Mutating an antibody Fv against a Paenibacillus WYL domain-containing protein

The starting design is an antibody Fv whose heavy chain (HC) and light chain (LC) sit mainly against the strands and loops of a WYL domain-containing protein from Paenibacillus.

Target sequence: MEKLLGQVIEIIYEDKAGNITQRRIEVLGLKGGLLRAGCLATGSPRMFRVERILAWQPVKGRRAG

Starting design: VH: EVQLVQSGAEVKKPGESLRISCKGSGYNFTKASTEWVRQMPGKGLEWMGDILPFFGAITYSPSFQGHVTISADKSISTAYLQWSSLKASDTAMYYCARSGVKDDEYESYWGQGTLVTVSS VL: DIVMTQTPLSLPVTPGEPASISCKSSQSLYDPKIGEDTLTWYLQKPGQSPQLLIYWASKRASGVPDRFSGSGSGTDFTLKISRVEAEDVGVYYCQNILSDPITFGQGTKLEIK

Predicted complex (target, then binder):
């Protein structure tokens, strides 16, 4: 099992209104069904409900893409 | 309906290994955290750690780091708590629980507990 | 670590009378990202697993009778039972869920007098 705290990941997120977005976030906390995120984009939400995260993948520190 | 069903009571000797299990049903096991809580005889509740299988994320209480292993098998919706070498002081009731936000409310569901007795 | 301190540790109550349990945390439990005080209350009845009573300091969990109420903020929290019934016997725990490690209070044993 890998440590996720402090890593940058990409998520596919469906908000309450049903809008689906792709976001790059820094994981600051995972507790109680909530992911607390660091701000990597202007105005991005800092709290995500895990139940609404449709998919995720790590973003390697060396920018593998 | 949400259920967490734990493996049965164990009687062990010091130095033996042990893995106990917690099977979740009636919810998305993969996207929910499963936590383990110890209750020593006549004592209060102690959080041991948790696992969120969706991310493969495991957190341990410092008091238990290095003393137990938490894991899960998503394919059978089961979380595990494991010792490589039991001590008499590991004698306790162990609960698993699923706690967290669901549909804008906080929920908490607990297994029935697994009694582990470690004695010579 | 956030230390959770409950008082009293033992609480004998006459049926039909109110009960009050204090829980104090060593640090504020308020999470500005959520806008809530991240404190939960549990009841463990004799021989049973714990069950959730209150979350976010003051919100009753589903199925919990309205005689149970939670209040407080920051570091000072209170669980109240307006009229104690025989089924309320057990050990009450407060819990920090703000940050790791998750911590419980020592427990308050409520007994019918």
């Amino acid at each position: 099992m890998e440590k996720l705290l402090g890593q940058v990941i990409e998520i596919i997120y469906e908000d309450k209104a049903g809008n689906i977005t792709q976001r790059r976030i820094e994981v600051l906390g995972l507790k109680g069904g909530l992911l607390r995120a660091g701000c990597l984009a202007t105005g991005s939400p800092r709290m995500f409900r895990v139940e609404r995260i449709l998919a995720w993948q790590p973003v390697k520190g060396r920018r593998a893409g | 309906e949400v259920q967490l069903v734990q493996s049965g009571a164990e009687v062990k000797k010091p130095g033996e290994s042990l893995r106990i299990s917690c099977k979740g049903s009636g919810y998305n096991f993969t996207k929910a955290s499963t936590e383990w809580v110890r209750q020593m005889p006549g004592k209060g509740l102690e959080w041991m750690g948790d696992i969120l299988p969706f991310f493969g994320a495991i957190t341990y209480s410092p008091s238990f780091q290095g003393h137990v292993t938490i894991s899960a098998d998503k394919s059978i919706s089961t979380a595990y708590l494991q010792w490589s070498s039991l001590k008499a002081s590991d004698t306790a009731m162990y609960y698993c629980a699923r706690s967290g936000v669901k549909d804008d409310e906080y929920e908490s569901y607990w297994g029935q507990g697994t009694l582990v007795t470690v004695s010579s | 670590d956030i230390v959770m301190t409950q008082t009293p540790l033992s609480l004998p109550v006459t049926p039909g009378e109110p009960a009050s349990i204090s829980c104090k945390s060593s640090q504020s439990l308020y999470d500005p990202k959520i806008g809530e005080d991240t404190l939960t209350w549990y009841l463990q009845k004799p021989g049973q697993s714990p069950q959730l009573l209150i979350y976010w300091a003051s919100k009753r969990a589903s199925g919990v009778p309205d005689r149970f109420s939670g209040s407080g903020s920051g570091t000072d929290f209170t669980l109240k039972i307006s009229r104690v019934e025989a089924e309320d016997v057990g050990v009450y725990y407060c819990q920090n869920i703000l940050s790791d490690p998750i911590t419980f209070g020592q427990g308050t044993k409520l007994e019918i007098k």

All structures here are predicted, and every verdict on binding is computed from them rather than measured. Numbering runs sequentially along each chain, not by an antibody scheme.

HC L52, F54 and F55 cover a hydrophobic patch that includes target L30, V50 and W56. HC V101 pairs its backbone with target G32, while LC K33 and I34 lie against target M47. Salt bridges join HC D50 and LC D100 to target K31, and HC D104 to target K16 and R49. Each mutant is compared with the parent, the best design so far.

1. What do HC L52→V and HC S99→N do together? Result: The mutant scores above the starting design and becomes the parent. The shorter valine keeps leucine's packing against target L30 but no longer reaches target V50. HC position 99 only grazes target G32 with either side chain. These contacts do not explain the gain, and neither mutation can be credited alone.

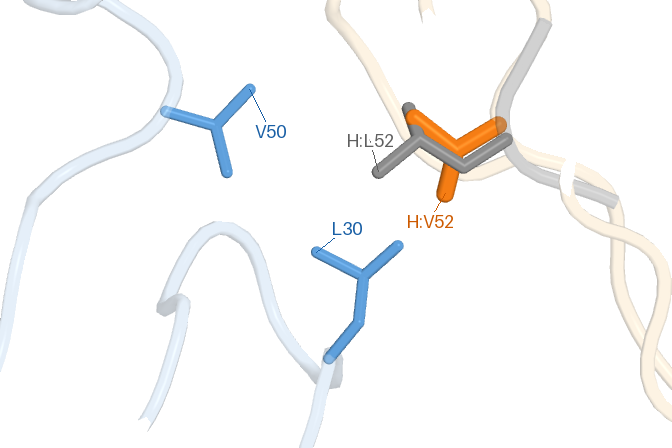
HC L52→V is shown with target L30 and V50, with the old side chain gray, the new one orange and target residues blue. The close-ups each come from a single predicted structure, whose polar contacts are dashed; the discussion ignores those that don't recur across predictions.

2. How do HC V101→E and HC K102→Q fare? Result: The pair is expected to hurt, so the parent stays. Glutamate keeps the backbone hydrogen bond to target G32 and the packing on target L34, and trades valine's packing on target R49 for a salt bridge. Glutamine rests against target E51, which lysine hardly reaches. A nonpolar side chain may suit the surface at target L34 better, though removing the positive charge near target E51 could also matter.

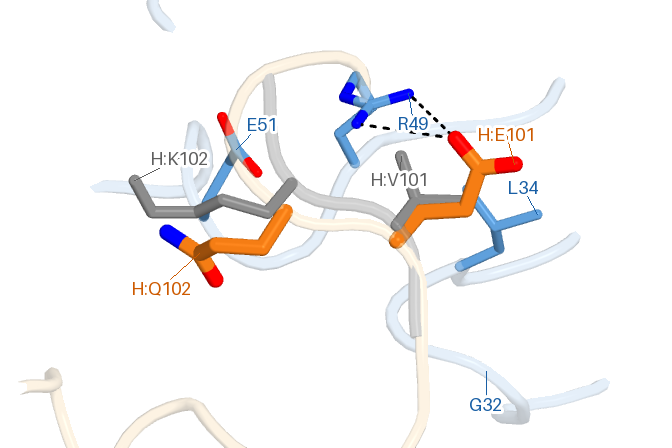
HC V101→E and K102→Q appear with target G32, L34, R49 and E51.

3. What happens with HC F55→H? Result: It scores far below the parent and is dropped. Phenylalanine nestles among target L4, L30, L35, V50 and W56, whereas the histidine mutant cannot be placed reliably on the target. A smaller, more polar ring is probably a poor match for this hydrophobic cluster.

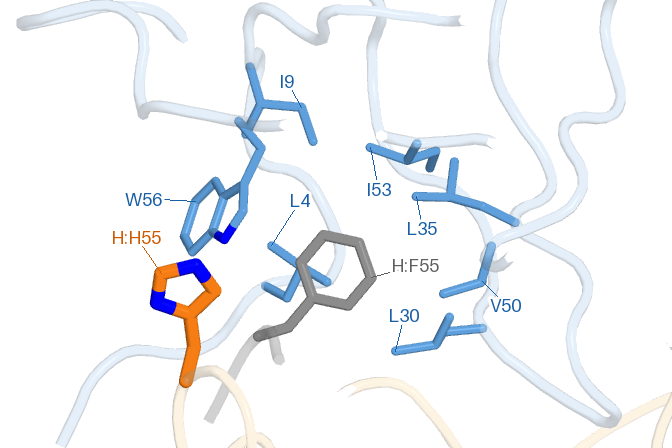
HC F55→H is laid onto the parent's pose, among target residues including L4, L30, L35, V50 and W56.

4. What is the effect of LC D100→N? Result: It scores about level with the parent, which is kept. The salt bridge to target K31 fades to a glancing contact, while LC K33 gains a hydrogen bond to the backbone of target P45. Either the bridge adds little or the new bond offsets its loss.

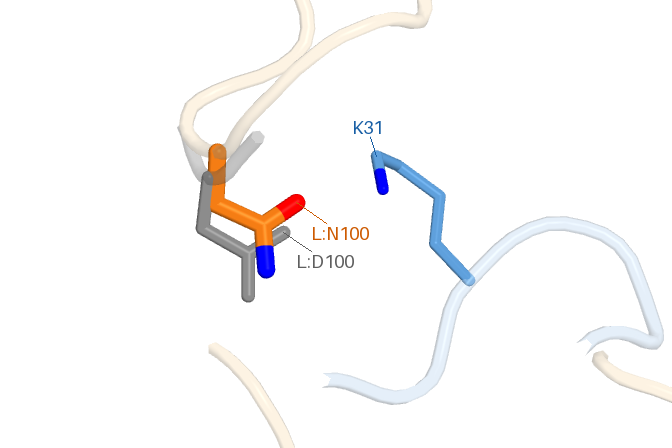
LC D100→N is drawn beside target K31.

5. How does HC F54→L compare? Result: It is computed to be unfavorable, and phenylalanine stays. Leucine retains packing on target I53 and W56 and the backbone hydrogen bond to the latter, but loses target A55. New contacts of HC K31 with target E51 and HC I58 with target E2 apparently do not compensate. The broad aromatic ring likely covers this strand better.

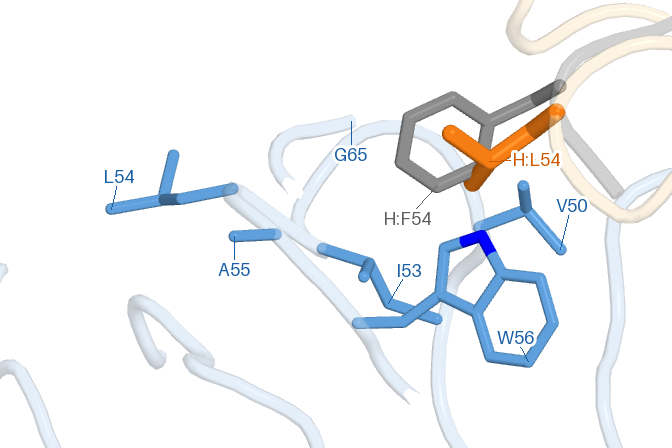
HC F54→L is shown with target residues including I53, A55 and W56.

6. What follows from HC G100→S with LC I34→T? Result: The combination is expected to hurt greatly and is discarded. Isoleucine packs against target L34 and M47, while the smaller, polar threonine merely brushes the methionine. Serine keeps only the first of glycine's faint contacts with target G32 and G33. HC V101 also loses target R49 and HC D103 loses its hydrogen bond to target E51, although HC K31 gains packing there. Lost hydrophobic cover, a disturbed CDR-H3 loop or both could be responsible.

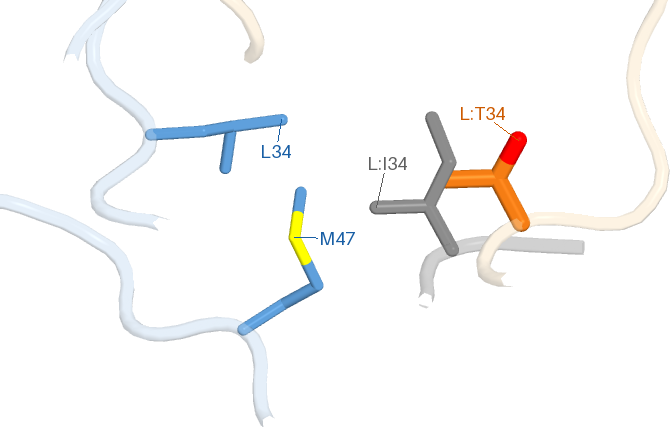
LC I34→T appears beside target L34 and M47.

7. What about HC S33→N, HC V101→I and LC K33→W? Result: The trio is computed to be favorable and is carried forward. Tryptophan keeps lysine's contacts with target R36, R46 and M47 and adds target L28 and P45. Asparagine skims target G32 and G33, where serine has no steady contact. Isoleucine holds on to target G32 and L34 but not R49. Elsewhere, HC K31 gains target E51 and HC F55 loses target L35. The wider footprint of tryptophan is a plausible cause, but its contribution is not isolated.

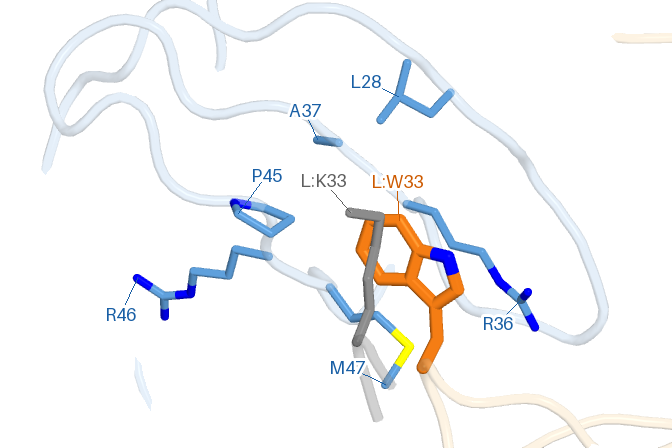
LC K33→W is drawn with target L28, R36, A37, P45, R46 and M47.

8. Where do HC F54→R, HC G56→L and LC W33→I lead? Result: The mutant scores far below the parent and is set aside. In the parent, HC F54 covers target I53, A55 and W56, LC W33 covers the patch around target M47, and HC G56 just reaches target M1. The mutant has no dependable predicted placement. Removing two aromatic rings may be too costly, and replacing glycine may strain the loop, but the effects cannot be separated.

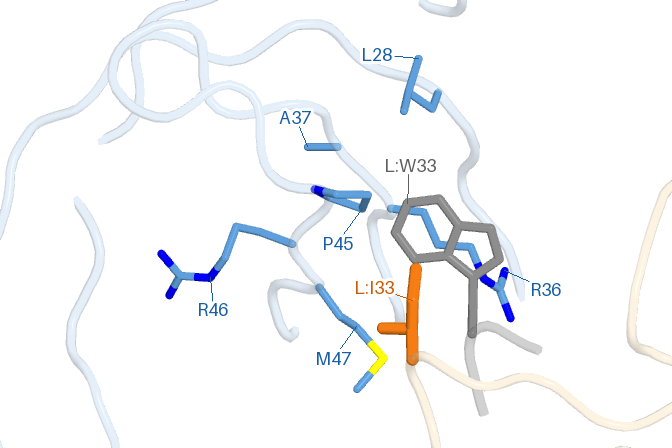
LC W33→I is shown with target L28, R36, A37, P45, R46 and M47.

9. How does the design respond to HC N33→D and HC A57→L? Result: It scores below the parent, so neither is kept. Faint contacts become firmer: aspartate hydrogen-bonds to the backbone of target G32 and G33, and leucine packs against target L4 and L30. HC F55 regains target L35, while HC K31 loses target E51. The added contacts do not explain the decline, though burying a charge or crowding the loop might.

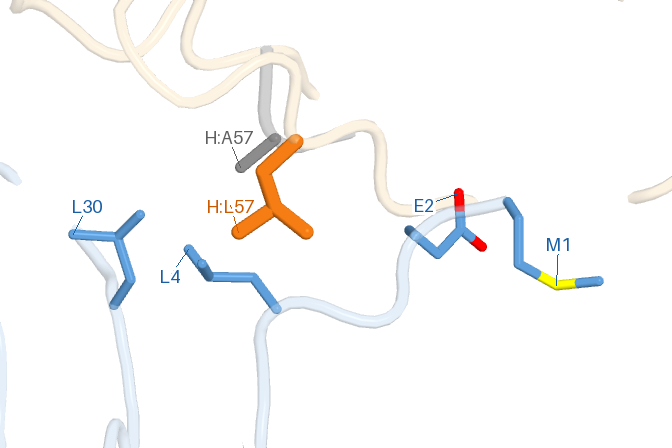
HC A57→L appears with target M1, E2, L4 and L30.

10. What does HC T59→I do? Result: It is expected to hurt, and threonine remains. Threonine has no steady target contact, while isoleucine grazes target L30 and HC F55 again reaches target L35. Nothing in these contacts accounts for the loss.

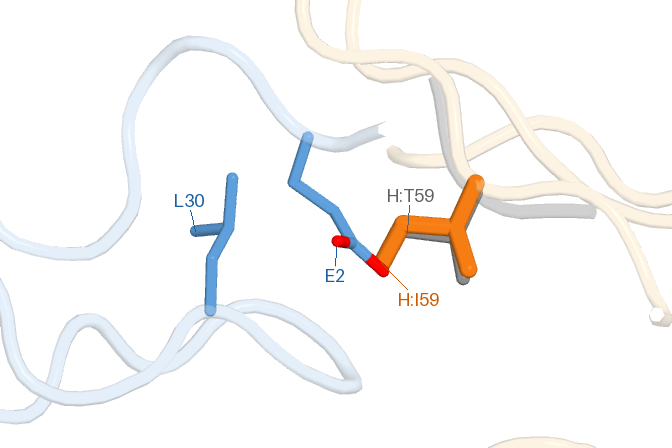
HC T59→I is drawn near target E2 and L30.

11. How does LC G35→N fare? Result: It is computed to be roughly neutral and is not adopted. Neither residue makes lasting contact with the target, which may be why the swap is tolerated.

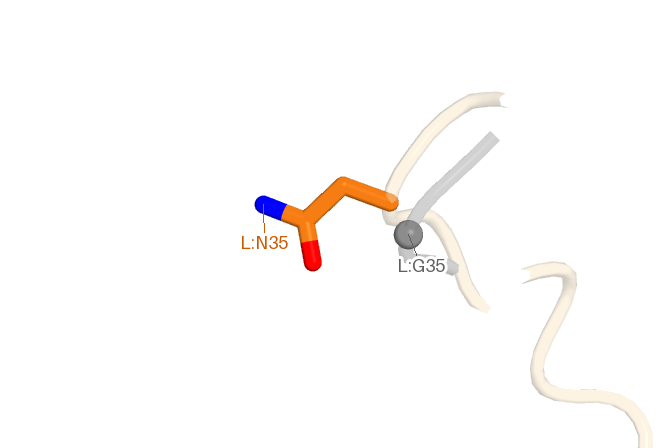
LC G35→N is shown with no target residue close enough to draw.

12. What comes of LC I97→P? Result: It scores above the parent and replaces it. Both residues only brush target K31, so the effect seems indirect. HC N33 gains a hydrogen bond to the backbone of target G33, HC F55 packs against target L35 and HC A57 against target L4, while LC W33 loses target L28. Proline restricts the backbone and may shape CDR-L3 so that the whole Fv sits better.

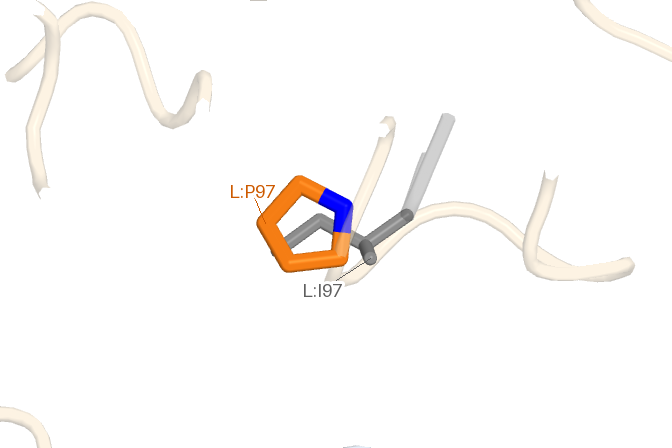
LC I97→P appears alone, as no target residue is near enough to draw.

13. What is the outcome of HC D104→T? Result: It scores about the same as the parent, which stays. Threonine gives up the salt bridges to target K16 and R49. HC D103 also loses its hydrogen bond to target E51, and LC D100 its hold on target K31. New contacts from HC N33 to target L30, K31 and G32 may compensate.

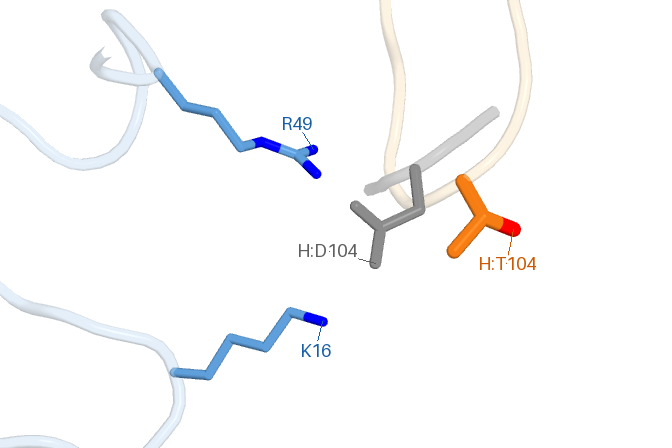
HC D104→T is drawn with target K16 and R49.

14. How does HC K102→R compare? Result: It is expected to make little difference, and lysine is retained. Both side chains are positive and scarcely reach target E51, consistent with a peripheral position.

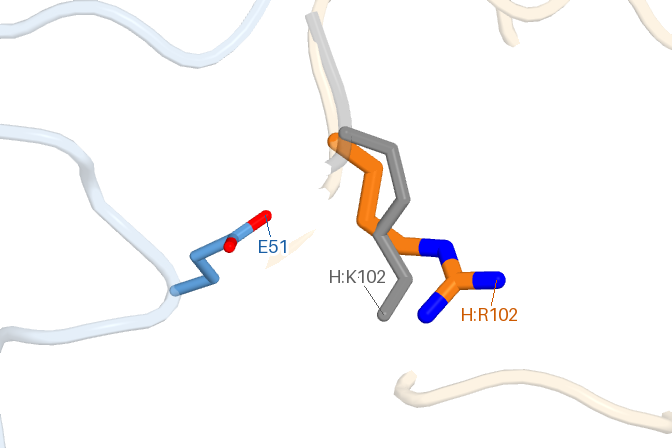
HC K102→R is shown beside target E51.

15. What happens when HC F55→L joins LC L98→E? Result: The pair is computed to be unfavorable and is dropped. HC L55 keeps phenylalanine's partners except target L35. LC E98 exchanges packing on target G32 for a salt bridge to target R36. LC W33 regains target L28, but HC N33, D50 and I101 lose their links to target G33, K31 and R49, respectively. Poorer filling of the hydrophobic cluster or a shift caused by the new charge could explain this.

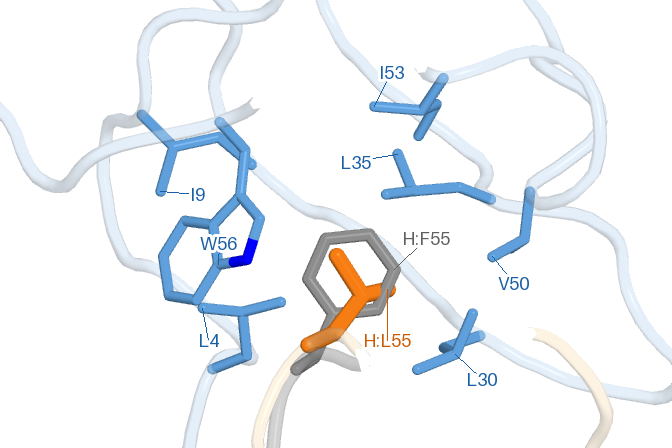
HC F55→L appears among target residues including L4, L30, L35, V50 and W56.

16. What does HC N33→T do? Result: It scores on a par with the parent and is not adopted. Threonine loses the hydrogen bond to target G33 and only skims target G32 and G33, while LC L98 gains packing on target K31. That hydrogen bond appears dispensable.

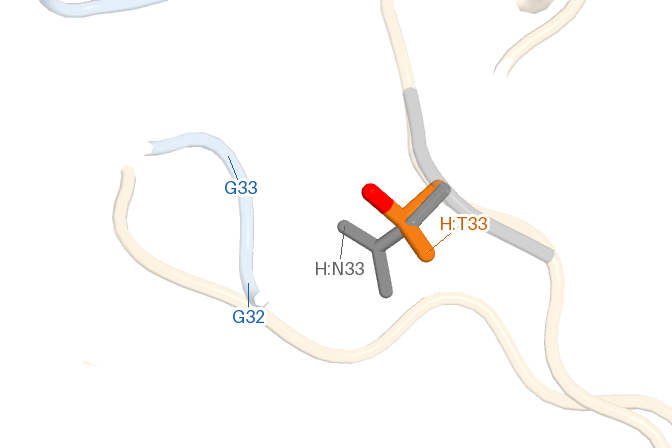
HC N33→T is drawn with target G32 and G33.

The best design overall is mutant 12, which carries HC S33→N, L52→V, S99→N and V101→I with LC K33→W and I97→P. It scores far above the start, and its interface is predicted with confidence.

Final design: VH: EVQLVQSGAEVKKPGESLRISCKGSGYNFTKANTEWVRQMPGKGLEWMGDIVPFFGAITYSPSFQGHVTISADKSISTAYLQWSSLKASDTAMYYCARNGIKDDEYESYWGQGTLVTVSS VL: DIVMTQTPLSLPVTPGEPASISCKSSQSLYDPWIGEDTLTWYLQKPGQSPQLLIYWASKRASGVPDRFSGSGSGTDFTLKISRVEAEDVGVYYCQNPLSDPITFGQGTKLEIK

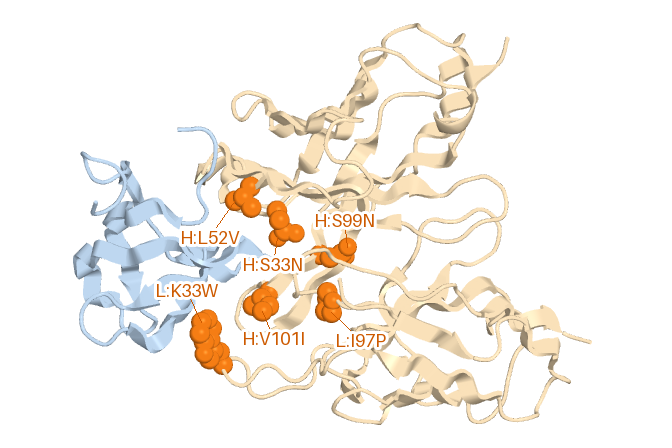
The final complex shows the target in pale blue and the binder in pale orange, with side chains that differ from the start as orange spheres.

What does this target want from a binder? The predictions favor hydrophobic cover on two patches. On the one around target L30, V50 and W56, they favor phenylalanine at HC 54 and 55, the preferences best supported by single mutations, with valine sufficient at HC 52. On the one around target L34, P45 and M47, they favor tryptophan at LC 33 and branched nonpolar residues at LC 34 and HC 101, although that evidence comes from combined mutations. Proline at LC 97 is favored too, probably for loop shape.

The salt bridges from LC D100 and HC D104 can go with little computed cost, and neither mutant that adds a salt bridge scores above its parent. The predictions argue against shrinking the central aromatic residues, placing polar or charged groups on the hydrophobic patches, and adding nonpolar bulk at HC 59 or, less certainly, HC 57.